Replacing side chains on a nanobody against a Gryllotalpicola N-acetyltransferase

The starting design is a nanobody whose three CDR loops rest against an N-acetyltransferase from Gryllotalpicola. Every structure and binding effect described here, however plausible, is a prediction and not a measurement.

Target: MDDSDTTVRDTGSRYLIAIGATDAGFLEYLDQGPRRVFLHTEVSPEFGGRGLAGQLVRAALDDVRAQGKRLVNFCPYVAGFLEKNHEWDELIDRPTPAVLEAVRAYSDR

Starting design: QVQLVESGGGLVQVGGSLRLSCVVSGSVSGFGILGWYRQAPGKRREMVADIVDDDVTDYAGSVKGRFTISRDNAKKTSYLQMNNVKPEDTGVYYCRLIEGGSYWGQGTQVTVSS

Residues are numbered sequentially along each chain, without an antibody scheme. In CDR1, I33 sits in a hydrophobic patch formed by the target's F74, L100 and V103, while binder S29 and F31 lie against target P76. In CDR2, D50 and D58 form salt bridges with target R104, and D55 forms one with target R94. In CDR3, R96 pairs with target D108, and I98 leans on target R104 and S107. Each mutant carries replacements in the binder and is compared with the working design, the best one so far.

With D58A, predicted binding goes down. The CDR2 aspartate pairs with target R104 and rests against P97, whereas alanine only grazes target L100. The lost charge pair probably outweighs a new contact between binder E99 and target P76, and D58 stays.

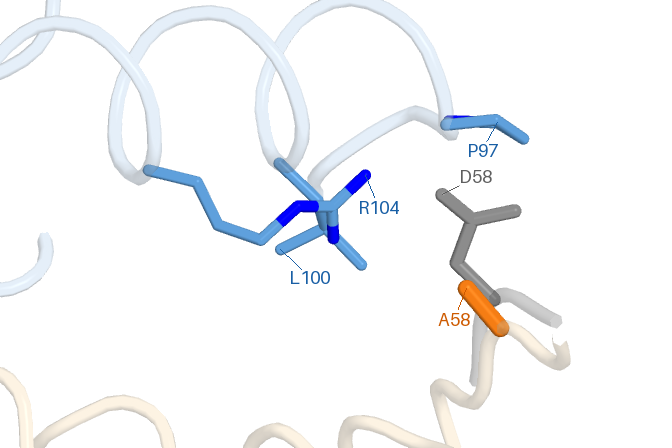
D58A beside target P97, L100 and R104, with the old side chain gray, the new one orange and target residues blue, as in all close-ups. These views use one predicted model apiece and draw its polar contacts as dashes; the text follows the consensus of the predictions, so the two can differ.

Versus the working design, the V52L mutant is predicted to be the weaker binder. Valine touches target F74, but leucine moves to target P95. Binder D55 loses its salt bridge, and V56 and D58 lose their proline contacts, suggesting that the longer side chain displaces CDR2. Valine is kept.

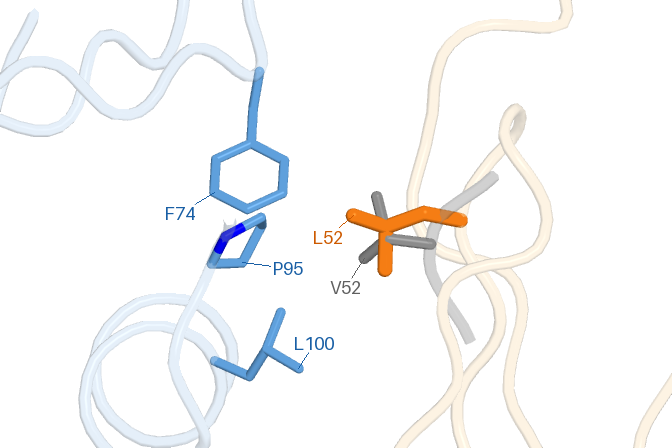
V52L with target F74, P95 and L100.

The binder with I33F/R96H/I98G is expected to underperform the working design. It adopts a different pose, with its phenylalanine out of the hydrophobic patch and neither CDR3 replacement in steady contact. Any of the three could be responsible, and none is retained.

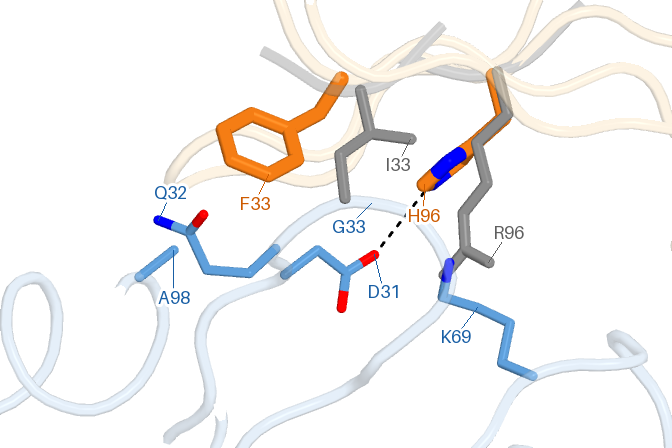
I33F and R96H near target D31, Q32, G33, K69 and A98, with the old binder laid onto the new pose.

For the binder carrying I33V/R96Q/G100V, computed association is strongly disfavored relative to the working design. No reliable pose emerges, so there are no new contacts to read. The mutant shortens the side chain in the hydrophobic patch, removes the charge facing target D108 and enlarges a CDR3 glycine. It is dropped.

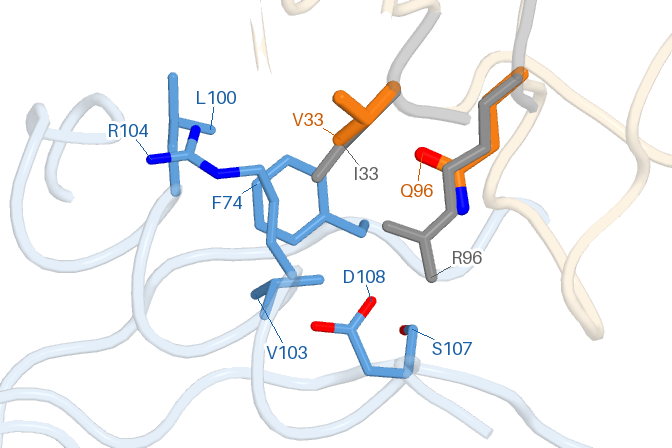
I33V and R96Q laid onto the earlier pose, with target F74, L100, V103 and D108.

With I33T alone, predicted binding falls sharply, and again the binder cannot be placed with confidence. Threonine branches like isoleucine but is smaller and carries a hydroxyl, probably a poor match for the nonpolar side chains of target F74, L100 and V103. I33 stays.

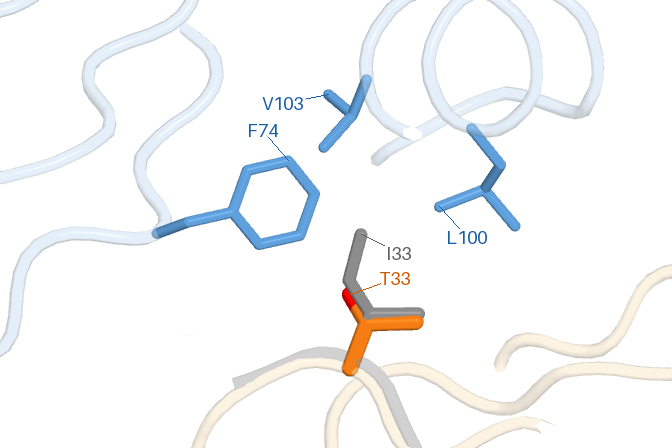
I33T laid onto the earlier pose, with target F74, L100 and V103.

Against the working design, the I33R/V56L/S102R mutant is modelled as a much weaker binder. Its pose is uncertain too. Burying arginine in the hydrophobic patch would be costly, although the CDR2 replacement by target P95 and the CDR3 replacement by target S107 may contribute. All three are discarded.

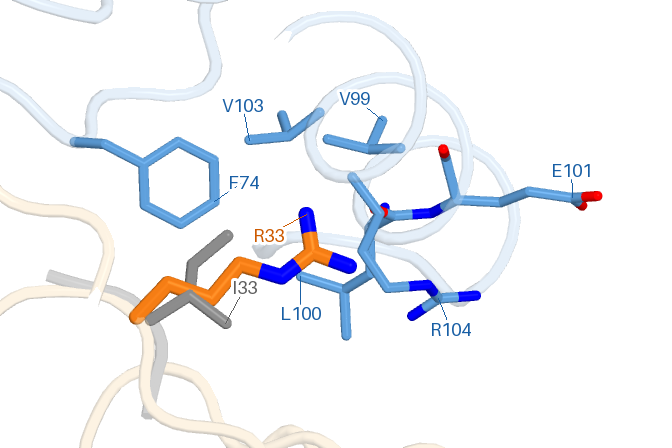
I33R laid onto the earlier pose, with target F74, L100, V103 and R104.

The binder with G100H is predicted to outbind the working design. The CDR3 glycine only brushes target L39 and H40, while histidine settles against H40 on its strand. That added surface probably explains the gain, and G100H enters the working design.

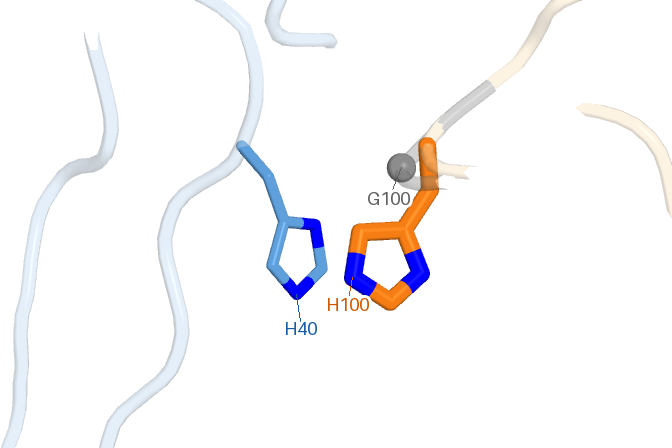
G100H with target H40.

For the binder carrying I33M/D53Y/I98S, predicted association is disfavored relative to the working design. In CDR2, the tyrosine gains a hydrogen bond to the backbone of target N73 and a contact with P95. However, methionine exchanges target F74 for R104, and serine gives up most of what binder I98 touches. The losses seem to dominate, so the set is left behind.

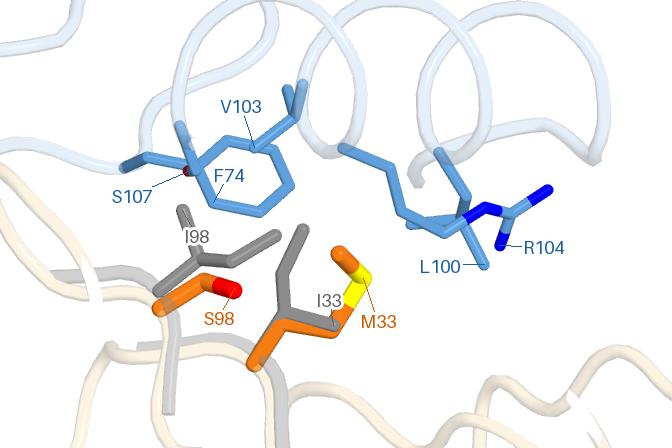
I33M and I98S with target F74, L100, V103, R104 and S107.

With I33L/D55S/H100Y, predicted binding stays about level. Leucine keeps only target L100 from the patch, and serine reduces the salt bridge with target R94 to a hydrogen bond. Tyrosine maintains the contact with target H40 and adds a hydrogen bond to E28. Gains and losses may cancel, and the working design is unchanged.

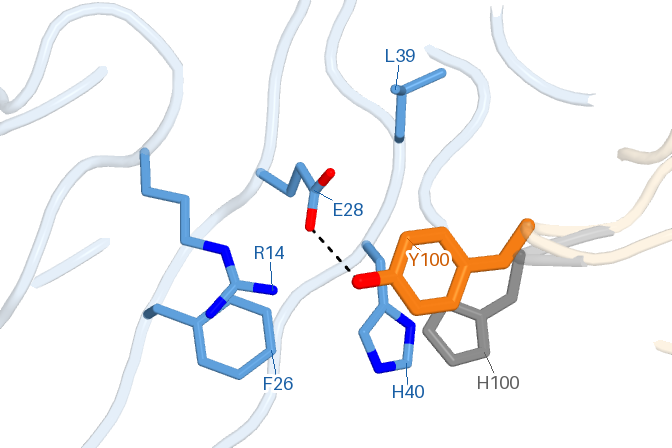
H100Y with target F26, E28, L39 and H40.

Versus the working design, the D54E/E99Y/H100G mutant is predicted to be the stronger binder. Positions 54 and 99 previously have no steady contact; now the longer acid reaches target R94, and tyrosine lies against target F74, C75 and P76. The restored glycine uses its backbone to hydrogen-bond with target H40 and the backbone of F74. Binder S29 and F31 leave target P76. No replacement can be credited alone, and all three carry forward, undoing G100H.

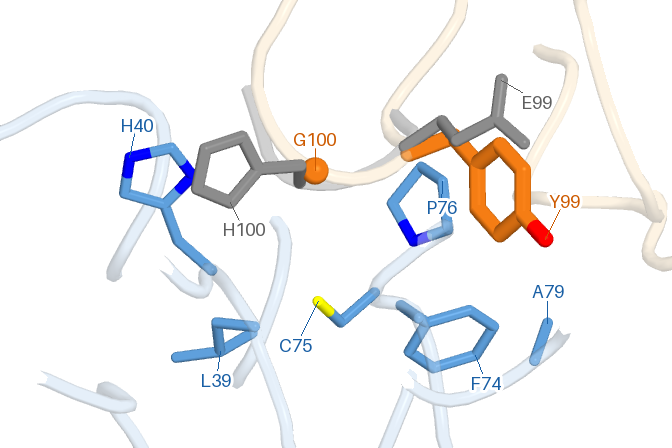
H100G and E99Y with target H40, F74, C75 and P76, the old binder laid onto the new pose.

The binder with F31E/G32W/I98L is expected to outbind the working design. Binder F31 has no steady contact by now, whereas glutamate lies along target N73, F74 and P95 and makes a backbone-to-backbone hydrogen bond with N73. Tryptophan, like the glycine before it, only skims target F74, and position 98 shifts from target V103 and R104 to S107. A better seated CDR1 may explain the gain, though the replacements are not separated. All three join the working design.

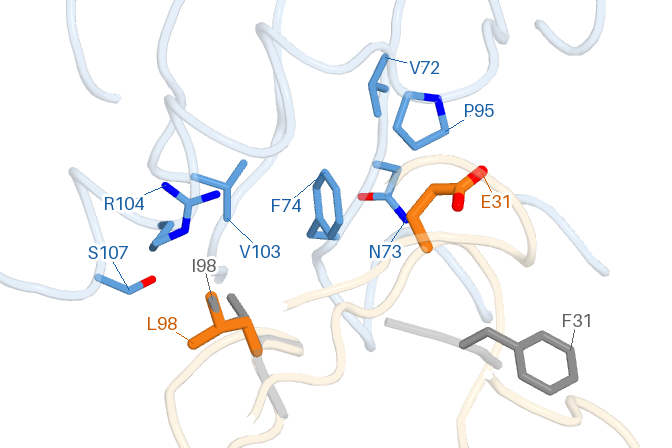
I98L and F31E with target N73, F74, P95, V103 and S107.

For the binder carrying I33L, computed association is strongly disfavored relative to the working design. Leucine still meets target F74 and L100 but misses V103, and binder E31 loses its backbone hydrogen bond. Shape therefore seems to matter as well as hydrophobicity. In the earlier mutant with I33L, companion replacements or different surroundings may mask the cost. Isoleucine remains.

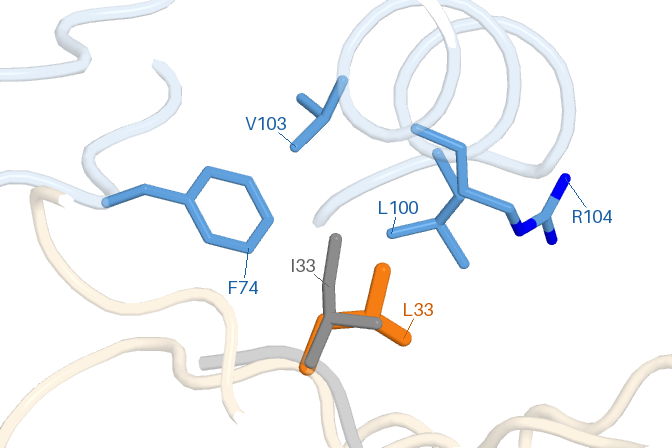
I33L with target F74, L100, V103 and R104.

With G100L, predicted binding drops steeply. Leucine touches target H40 and P76, but the glycine's backbone hydrogen bonds disappear, as do those from binder S29 to target E83 and from binder E31 to target N73. Since histidine helps here earlier, the need for a small residue probably comes with the present loop arrangement. Glycine is kept.

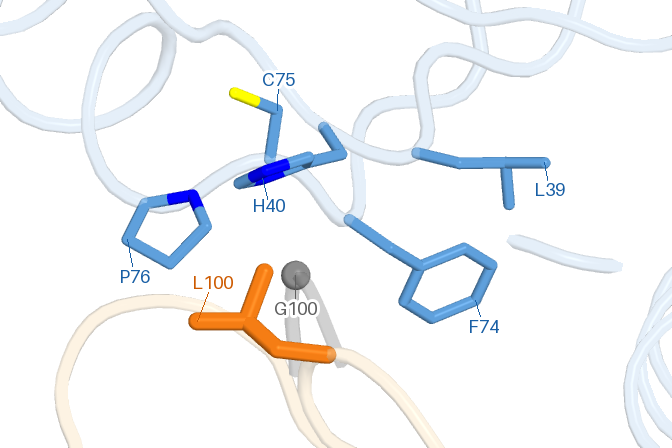
G100L with target H40, F74 and P76.

Against the working design, the G30F mutant is modelled as a far weaker binder. The CDR1 glycine sits lightly by target N73 and A79, and phenylalanine finds no steady partner. Although binder W32 gains contacts, S29 and E31 lose their hydrogen bonds, suggesting that glycine permits the loop shape they need. G30 stays.

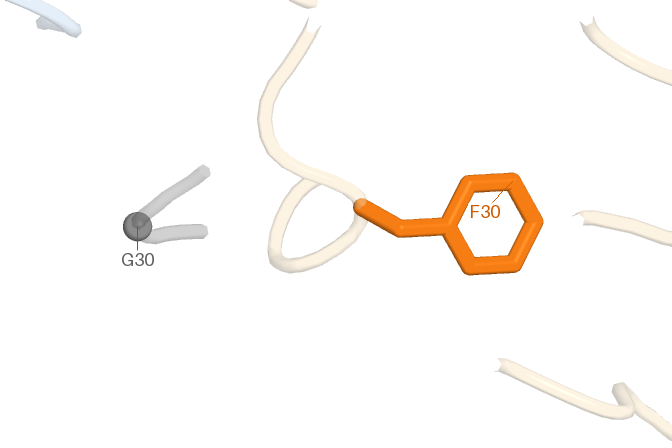
G30F, with the old binder laid onto the new pose and no target residue near enough to draw.

The binder with V56K/D58H/Y99F is predicted to underperform the working design by a wide margin. Lysine trades valine's contact with target P97 for a positive charge close to target R94. Histidine still touches target R104 but forms no salt bridge, while phenylalanine preserves the contact with target P76. The charge changes in CDR2 are the likeliest cause, and the mutant is set aside.

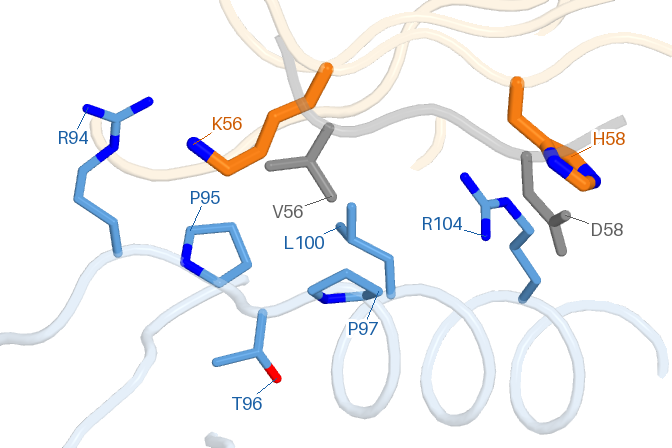
V56K and D58H with target R94, P97 and R104.

For the binder carrying S29K/D58E/Y99A, predicted association is heavily disfavored relative to the working design. Lysine turns the hydrogen bond with target E83 into a salt bridge. Glutamate still pairs with target R104 but approaches the like charge of target E101, alanine largely vacates target P76, and binder D55 lets go of target R94. The new salt bridge apparently cannot offset these costs, and none of the three is adopted.

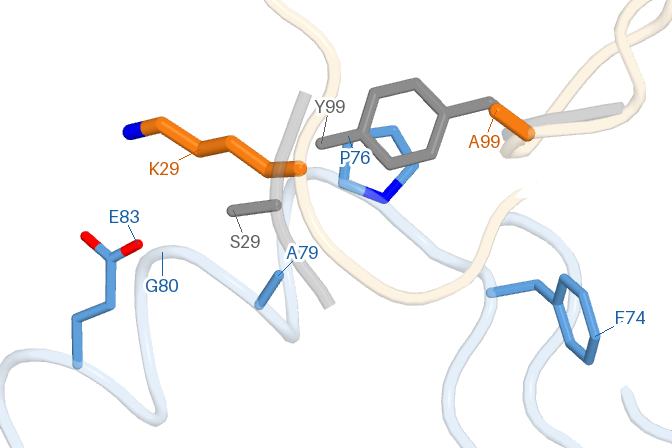
S29K and Y99A with target F74, P76 and E83.

The best design overall is the starting nanobody with F31E/G32W/D54E/I98L/E99Y. It is predicted to bind far better than the start, and its interface is modelled with confidence.

Final design: QVQLVESGGGLVQVGGSLRLSCVVSGSVSGEWILGWYRQAPGKRREMVADIVDEDVTDYAGSVKGRFTISRDNAKKTSYLQMNNVKPEDTGVYYCRLLYGGSYWGQGTQVTVSS

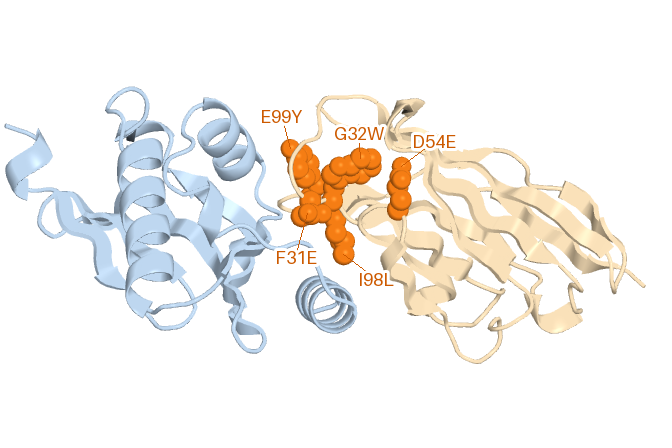
The whole final complex, with the target pale blue, the binder pale orange and side chains that differ from the start as orange spheres.

The predictions favor a binder that fills the target's F74, L100 and V103 patch with isoleucine at position 33, with a compact valine at 52 beside it. Around that core, they favor complementary charges: binder D50 and D58 for target R104, CDR2 acids for target R94, and binder R96 for target D108. In the final model, D53 and D55 pair with R94, so the lasting role of binder E54 is unclear.

They also favor an aromatic side chain at binder position 99 over target P76, though the evidence comes from combined replacements, and close backbone contact with target H40, N73 and F74. Binder E31 and G100 supply those hydrogen bonds, and G30 appears to support the CDR1 shape. The changes to avoid are polar or differently shaped side chains at 33, loss of the acid at 58, positive charge near target R94, and bulky hydrophobic residues at 30 or 100 once the loops lie this close to the target.